Antibody Fv designs against a DUF6922 domain-containing protein

A tyrosine at the end of a helix marked the site on the target, a DUF6922 domain-containing protein from Candidatus Roizmanbacteria. The starting antibody Fv gathered its CDR-H2 loop around this residue, while CDR-H3 and the light chain met the neighboring surface. All structures and outcomes here were computed by structure prediction, and no binding was measured.

Target sequence: MPNSLPLGFQKYFWDTDLKIINPKKNAVYVVERLLEWGDAKTIHWLENAYGRTYLKKIIIKTRRLSPKSANFYAHFYLINPKRILCLQKGFPQKQRTIWNRWVN

Starting design: VH: EVKLVESEGGLVQPGSSMKFSCTASGFSIENNANAWVRQVPGKGLEWVANIYRFGGSVDYLDSLKSRFIISRDNAKNILYLQMSSLKSEDTATYYCARLGYSRVMDYWGQGTTLTVSS VL: DIVMTQSQKFMSTSVGDRVSVTCKASQNVLGYLAWYQQKPGQSPKALIYSASSRYSGVPDRFTGSGSGTDFTLTINNVQSEDLAYFCQQSFANDWTFGGGTKLEIK

Predicted structure:
């Protein structure tokens, strides 16, 4: 199907039914989720679906990559780490501050 | 099964424009990334451009991006290459291709020849 | 741009031989290396992706190896239709091809 994700990707979208995700309309959401949680096969799919220019743009400006993932993609795509928001000094390391309050 | 057929080539003068079409069968242009590659006489293969499935994303060889435009018509299952301000170094056989896994062109058309005479 | 060098333009061989076609990249391509075959008057056909993985339908007599900057396509049991081989890197922004290696079948 032209506007659907591979069925094997459901595990990466624990909060949403895969069938309602449109990789064309929801491109940023799909890319950010798969870059953080996916594997090598998922990265190959992303590159064929969106291309390197779009992926590099998302990696640079996203607020949703862990430092480990962001460092990997900086090396993988030859991006100056200083250009990546998630790697900048002072960037919040825990996006789950509200969650941590509830756990306490 | 998978087949790609480029439109007829031609002989044009420098500074001219030309548009190639590529009709795909056995697969959907919309469901795949696609490419143009050219084979320059005596020099070999040169990647030209990719068009991807989503995000409106395209990639070009840097030296060509100001003059060449890749596009597609998903309903007609046709890939296009619009070329402007043609130069003698653009003389080549142009292939359309399907972009497979790991950034490899897995199916190629038979090719169409553009000659830009000085 | 990353320059892909196939230092041997021609290689003499005989049917049934084992030959190795080499390709050197001017910098690390992180395994984004493909091999294509092209017969006279035909368009290229993909053989190998990711340096060592065969495309569907490609006979196992074709083996890709190497990493970093040095890559090899090994062709076992050379056949009379085996003619020209090109490497391609797709790591950098501008994808580039080697100049090709033609087999001269004796």
């Amino acid at each position: 199907m032209p506007n659907s994700l591979p069925l094997g990707f459901q595990k990466y979208f624990w909060d949403t039914d895969l069938k309602i995700i449109n990789p064309k309309k929801n491109a940023v959401y799909v890319v950010e989720r798969l870059l953080e949680w996916g594997d090598a096969k998922t990265i190959h799919w992303l590159e064929n679906a969106y291309g390197r220019t779009y992926l590099k743009k998302i990696i640079i400006k996203t607020r949703r990559l862990s430092p480990k993932s962001a460092n990997f993609y900086a090396h993988f795509y030859l991006i100056n780490p200083k250009r990546i928001l998630c790697l900048q000094k002072g960037f919040p390391q825990k996006q789950r501050t509200i969650w941590n309050r509830w756990v306490n | 099964e998978v087949k790609l057929v480029e439109s007829e080539g031609g002989l044009v003068q420098p500074g001219s424009s030309m548009k190639f079409s590529c009709t795909a069968s056995g697969f959907s242009i919309e469901n795949n990334a696609n490419a143009w590659v050219r084979q320059v006489p005596g020099k070999g293969l040169e990647w030209v451009a990719n068009i991807y499935r989503f995000g409106g994303s395209v990639d070009y060889l840097d030296s060509l991006k100001s003059r060449f435009i890749i596009s597609r018509d998903n309903a007609k299952n046709i890939l296009y290459l619009q070329m402007s301000s043609l130069k003698s170094e653009d003389t080549a056989t142009y292939y359309c291709a399907r972009l497979g896994y790991s950034r490899v062109m897995d199916y190629w058309g038979q090719g169409t020849t553009l000659t830009v005479s000085s | 741009d990353i320059v892909m060098t196939q230092s041997q333009k021609f290689m003499s061989t005989s049917v049934g031989d084992r030959v190795s076609v080499t390709c050197k990249a001017s910098q690390n391509v992180l395994g984004y290396l493909a091999w294509y075959q092209q017969k006279p008057g035909q368009s290229p056909k993909a053989l190998i992706y990711s340096a060592s993985s065969r495309y569907s339908g490609v006979p196992d007599r074709f083996t890709g190896s190497g990493s970093g900057t040095d890559f090899t396509l090994t062709i076992n049991n050379v056949q009379s239709e085996d003619l020209a081989y090109f490497c391609q890197q797709s790591f950098a922004n501008d994808w580039t091809f080697g100049g090709g290696t033609k087999l001269e079948i004796k």

Binder residues carry the prefix H: for the heavy chain or L: for the light chain, and unprefixed residues belong to the target. Numbering is sequential along each chain. Every design was made from, and compared with, the best so far, called the incumbent.

Design 1, D to T at position H:59, ranked far lower than the starting design. The CDR-H2 aspartate had formed a hydrogen bond with T53, and with threonine the Fv could not be placed on the target with confidence. Threonine can also form hydrogen bonds, but it may have lacked the reach or charge that this contact needed.

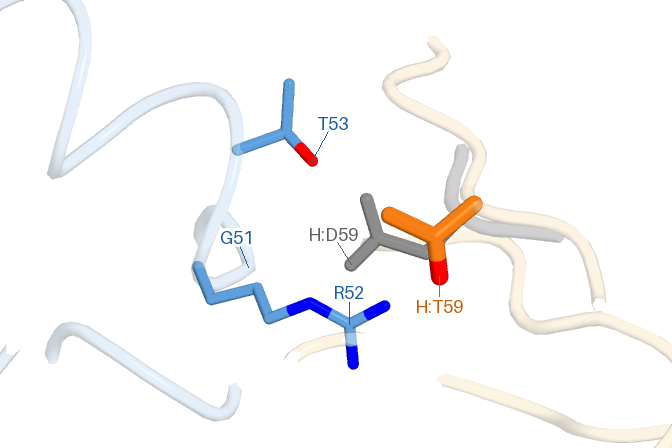
D to T at position H:59, overlaid on the earlier pose, with the old side chain gray, the new one orange and target G51, R52 and T53 blue. Each close-up shows one of several predicted models, with close polar atoms joined by dashes; some don't hold up in repeat predictions, and the text doesn't count them.

Design 2 replaced Y with H at position H:52 and was computed to be strongly unfavorable. The tyrosine, also in CDR-H2, had rested against Y50 and G51, whereas the variant gave no reliable pose. Glycine leaves the backbone exposed for a broad ring to cover, and the smaller, more polar histidine probably did this poorly.

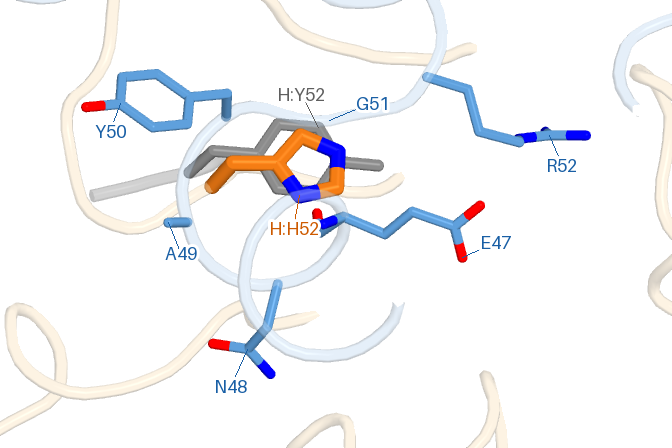
Y to H at position H:52, beside the target stretch from E47 to R52.

In design 3, G to L at position H:55 brought a large predicted gain. The glycine had only grazed Y50 and Y54. Leucine packed against both tyrosines as well as K24 and A27, and H:Y52 added a contact with N48. The branched nonpolar side chain apparently filled a space that CDR-H2 had left empty. This design became the incumbent.

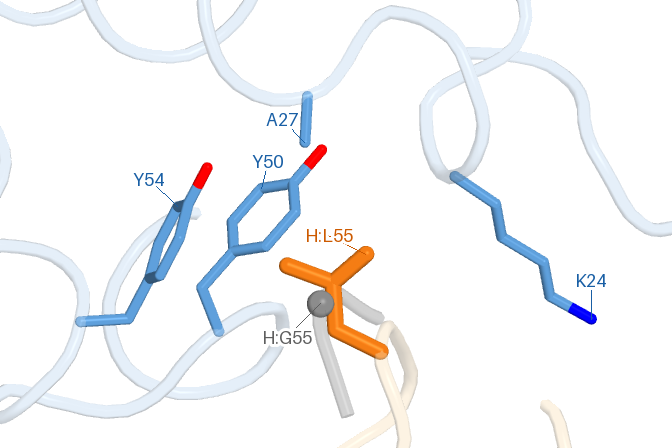
G to L at position H:55, with target K24, A27, Y50 and Y54.

Design 4, N to I at position H:31, ranked about level with the incumbent. In CDR-H1, isoleucine packed against P2, which the asparagine had merely brushed in the incumbent, and H:E30 also reached that proline. Extra contact so near the target's N terminus seemed to count for little, and the asparagine stayed.

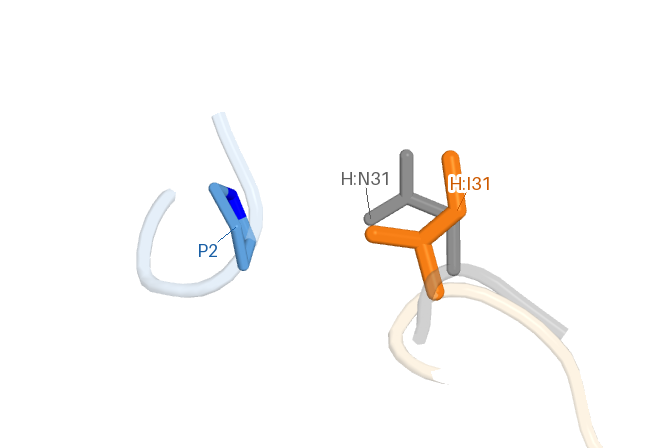
N to I at position H:31, next to target P2.

Design 5 combined Y to W at position H:52 with S to E at position H:57, and it underperformed badly in silico. Tryptophan kept the tyrosine's contacts with N48, Y50 and G51. Glutamate traded the serine's hydrogen bond to the Y50 backbone for packing against Y54 and a salt bridge with K57. Nearby, N48 lost its contact with H:A33 and gained a backbone hydrogen bond from H:R103. The bulkier ring or the lost serine bond could have been responsible, but neither replacement was tested alone.

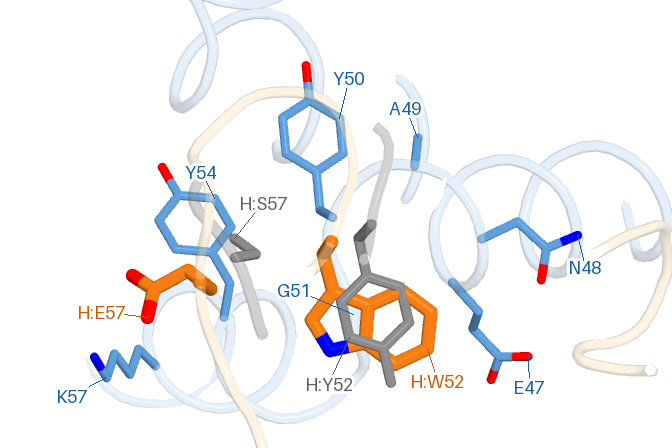
Y to W at position H:52 and S to E at position H:57, with target N48, Y50, G51, Y54 and K57.

Design 6, F to Y at position L:91, was predicted to bind more tightly. Both rings in CDR-L3 lay against L78, and both residues made a backbone hydrogen bond to R52. The one added contact, between H:E30 and P2, involved the other antibody chain, so the contacts did not readily explain the result. L:Y91 joined H:L55 in the incumbent.

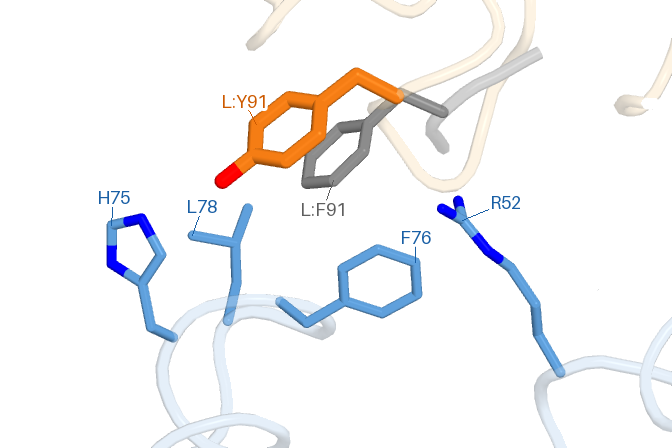
F to Y at position L:91, among target R52, H75, F76 and L78.

Design 7 paired F to H at position H:54 with Y to W at position H:101, for a large predicted loss. The phenylalanine had nestled among P23, K24, W45, A49 and Y50, its backbone hydrogen-bonded to that of A49, while the CDR-H3 tyrosine had touched H44. No dependable complex emerged for the variant, and the effects of the two replacements could not be separated.

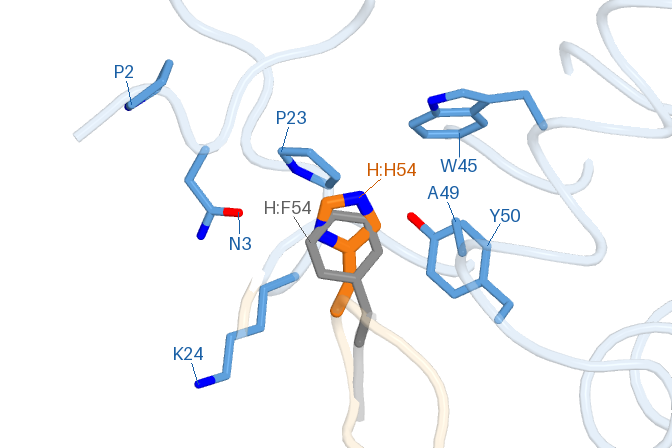
F to H at position H:54, with target P23, K24, W45, A49 and Y50.

Design 8, with F to H at position H:54 and L to M at position H:99, ranked much lower. Histidine kept the backbone bond to A49 and most of the packing, but lost W45. Methionine made a backbone hydrogen bond to N48, which the leucine had scarcely touched. Also gone were the contacts of H:E30 with P2 and H:Y52 with N48, and the salt bridge from H:R103 to E47. Being shared with design 7, the histidine was the likelier cause, perhaps too polar for this largely nonpolar patch.

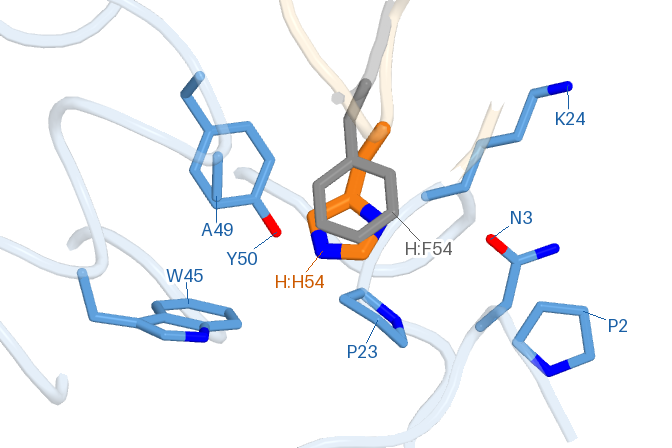
F to H at position H:54, near target P2, N3, P23, K24, W45, A49 and Y50.

In design 9, L to Y at position L:30 was computed to be roughly neutral. The CDR-L1 leucine had leaned on H75, whereas tyrosine found no lasting contact with the target. That packing therefore appeared to contribute little, and the incumbent was unchanged.

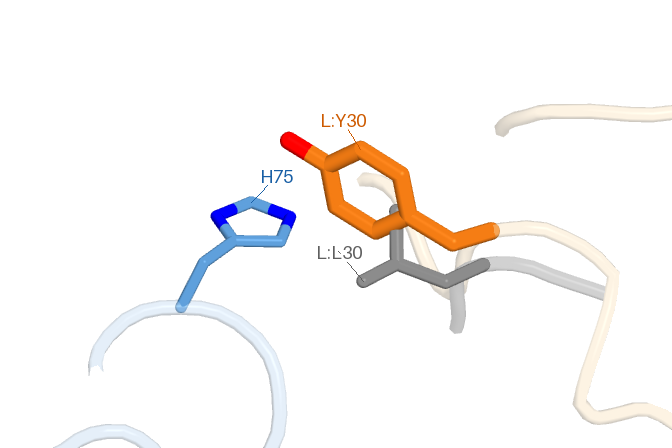
L to Y at position L:30, with target H75.

Design 10, D to G at position H:59, was predicted to bind much more weakly. Glycine removed the side chain that had hydrogen-bonded to T53, and the placement of the Fv became uncertain. Together with design 1, this suggested that the carboxylate itself mattered, since neither a hydroxyl nor an empty space could stand in for it.

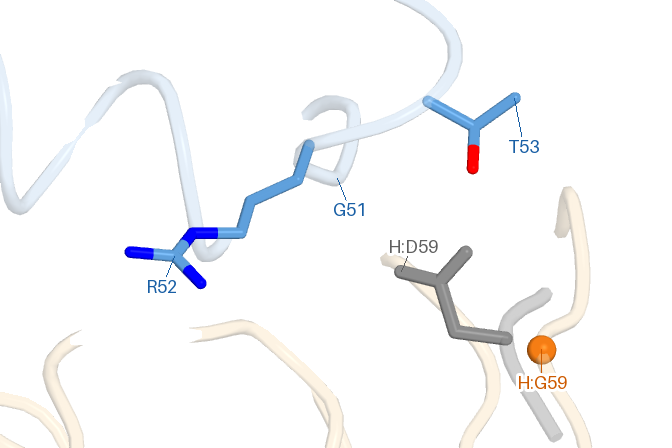
D to G at position H:59, overlaid on the earlier pose, with target G51, R52 and T53.

Design 11, R to G at position H:103, outperformed the incumbent in silico and took its place. The CDR-H3 arginine had formed a salt bridge with E47 but also sat near the like charge of R52. Glycine made no steady contact itself. Backbone hydrogen bonds appeared from H:L99 to N48 and from L:S90 to R52, and L:Y32 packed against E47. Meanwhile H:E30 left P2, H:Y52 left N48, and H:F54 lost its backbone bond to A49. Relief of repulsion or crowding plausibly outweighed the salt bridge.

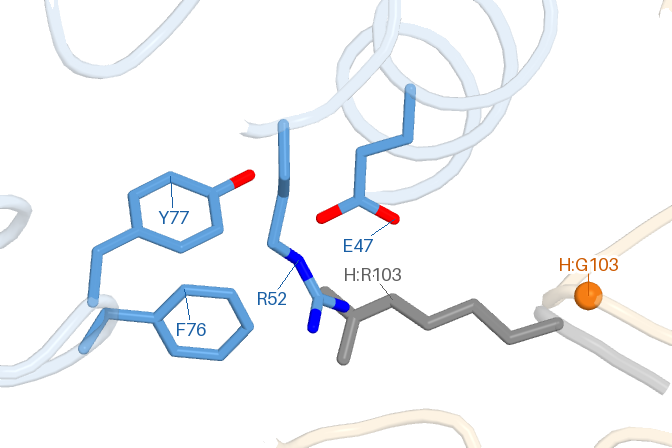
R to G at position H:103, with target E47, R52, F76 and Y77.

With G to K at position H:100, design 12 showed no clear predicted gain or loss. The glycine's backbone hydrogen bond to N48 gave way to a glancing contact. However, H:F54 recovered its backbone bond to A49 and L:Y32 formed a hydrogen bond with H44, so the changes may have offset one another. The lysine was not carried forward.

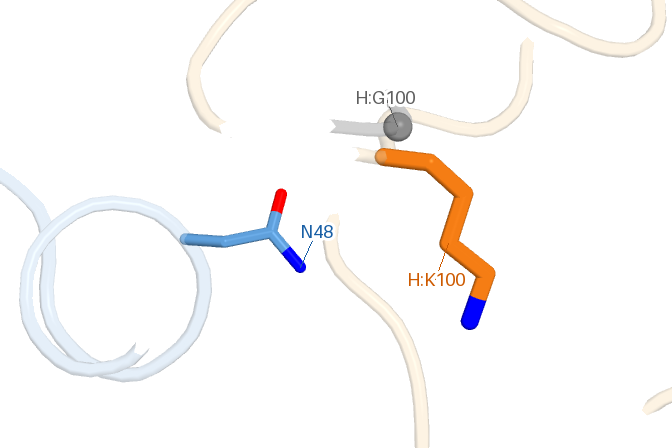
G to K at position H:100, beside target N48.

In design 13, F to N at position H:54 was computed to be highly unfavorable. Asparagine still packed against A49 and Y50, and added hydrogen bonds to Y50 and the A49 backbone, but it no longer reached N3, P23, K24 or W45. Elsewhere, H:E30 gained a salt bridge with K24 and H:Y52 regained N48, while the contacts of H:L99 with N48 and L:Y32 with E47 lapsed. New polar bonds seemed a poor exchange for a large nonpolar ring, in line with both designs that had histidine here.

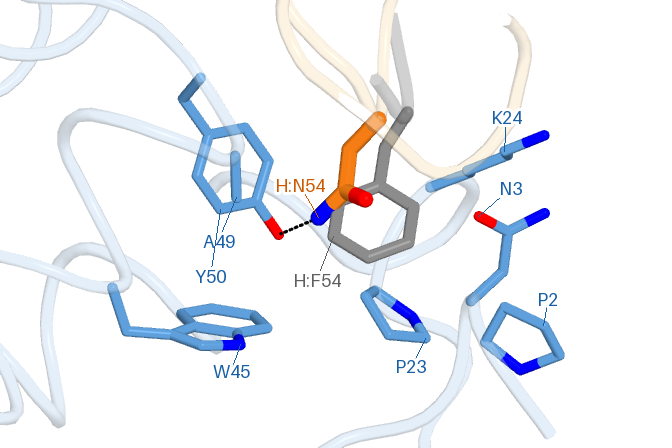
F to N at position H:54, with target N3, P23, K24, W45, A49 and Y50.

Design 14 carried S to F at position H:57 and G to L at position H:100, and it ranked lower. Phenylalanine packed against Y54 but gave up the hydrogen bond to the Y50 backbone, while leucine preserved the backbone bond to N48. The drop came despite added interactions of H:E30 with K24, H:F54 with A49 and H:Y101 with H44. As in design 5, the missing bond to Y50 was a possible cause, although the second replacement could not be excluded.

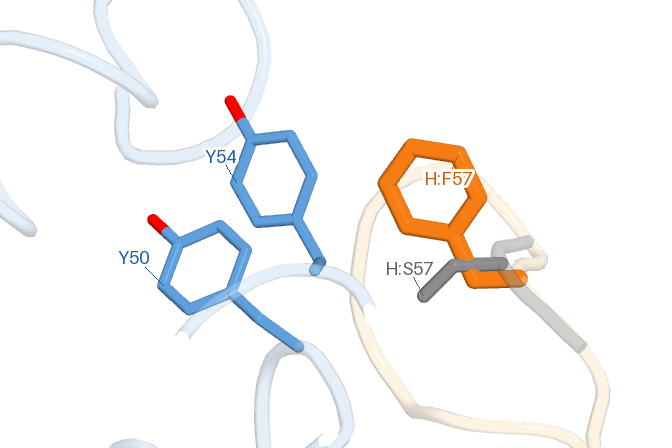
S to F at position H:57, with target Y50 and Y54.

Design 15 joined S to N at position H:57 with N to D at position L:93, and the pair was computed to be favorable. H:N57 maintained the hydrogen bond to the Y50 backbone. In CDR-L3, aspartate turned a hydrogen bond with K56 into a salt bridge, adding complementary charge with little change in size. That was a plausible source of the gain, but neither replacement was isolated. Both entered the incumbent.

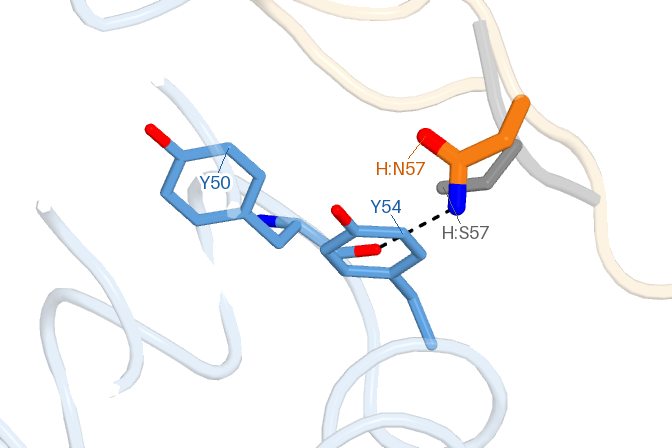
S to N at position H:57, with target Y50 and Y54.

Design 16, with Y to T at position H:52 and Y to D at position L:91, produced a large predicted loss. H:Y52 had covered Y50 and G51. L:Y91 had packed against L78, bonded through its backbone to R52 and, by this stage, formed a hydrogen bond to the F76 backbone. The variant could not be positioned reliably, perhaps because short polar side chains could not replace one or both rings.

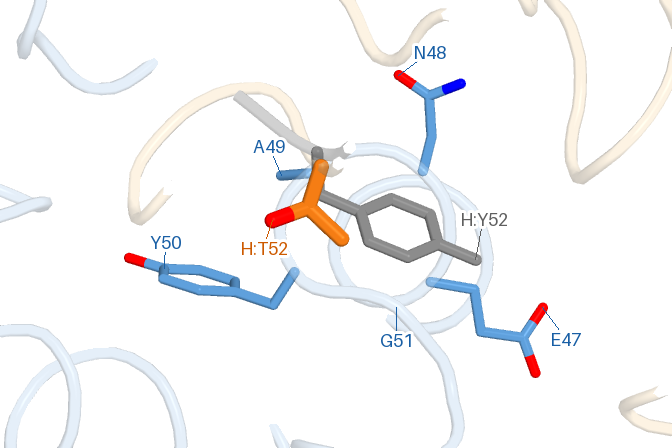
Y to T at position H:52, overlaid on the earlier pose, with target E47 through G51.

The best overall was design 15, which ranked far higher than the start and had a confidently predicted interface. It carried G to L at position H:55, S to N at position H:57, R to G at position H:103, F to Y at position L:91 and N to D at position L:93.

Final design: VH: EVKLVESEGGLVQPGSSMKFSCTASGFSIENNANAWVRQVPGKGLEWVANIYRFLGNVDYLDSLKSRFIISRDNAKNILYLQMSSLKSEDTATYYCARLGYSGVMDYWGQGTTLTVSS VL: DIVMTQSQKFMSTSVGDRVSVTCKASQNVLGYLAWYQQKPGQSPKALIYSASSRYSGVPDRFTGSGSGTDFTLTINNVQSEDLAYFCQQSYADDWTFGGGTKLEIK

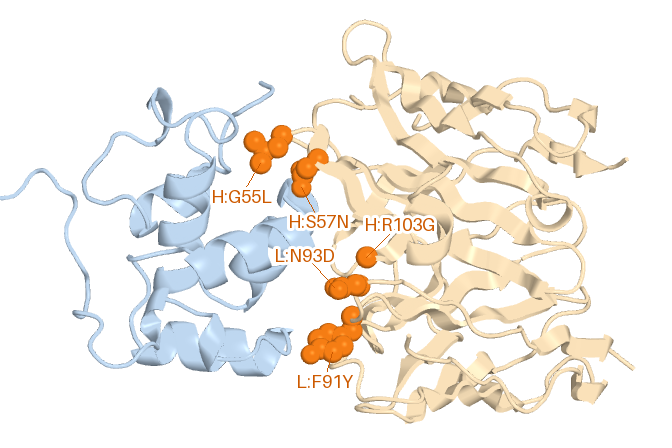
The whole final complex, with the target pale blue, the binder pale orange and side chains that differ from the start as orange spheres.

The predictions favored a binder anchored by CDR-H2 around Y50. That meant tyrosine at H:52 over Y50 and G51, phenylalanine at H:54 reaching P23 and W45, and a nonpolar leucine at H:55 against A27, Y50 and Y54. Beside these they favored a small hydrogen-bond donor at H:57 for the Y50 backbone and aspartate at H:59 for T53. CDR-H3 met N48 largely through its backbone and fared better with glycine than arginine at H:103, near R52. In the light chain, tyrosine was preferred at L:91, and an aspartate at L:93 facing K56 was favorable alongside H:N57.

The replacements made singly at H:31, H:100 and L:30 mattered little. The predictions argued against smaller or more polar residues at H:52 and H:54, against removing the carboxylate at H:59 and, less certainly, against larger side chains at H:57 that gave up the bond to the Y50 backbone.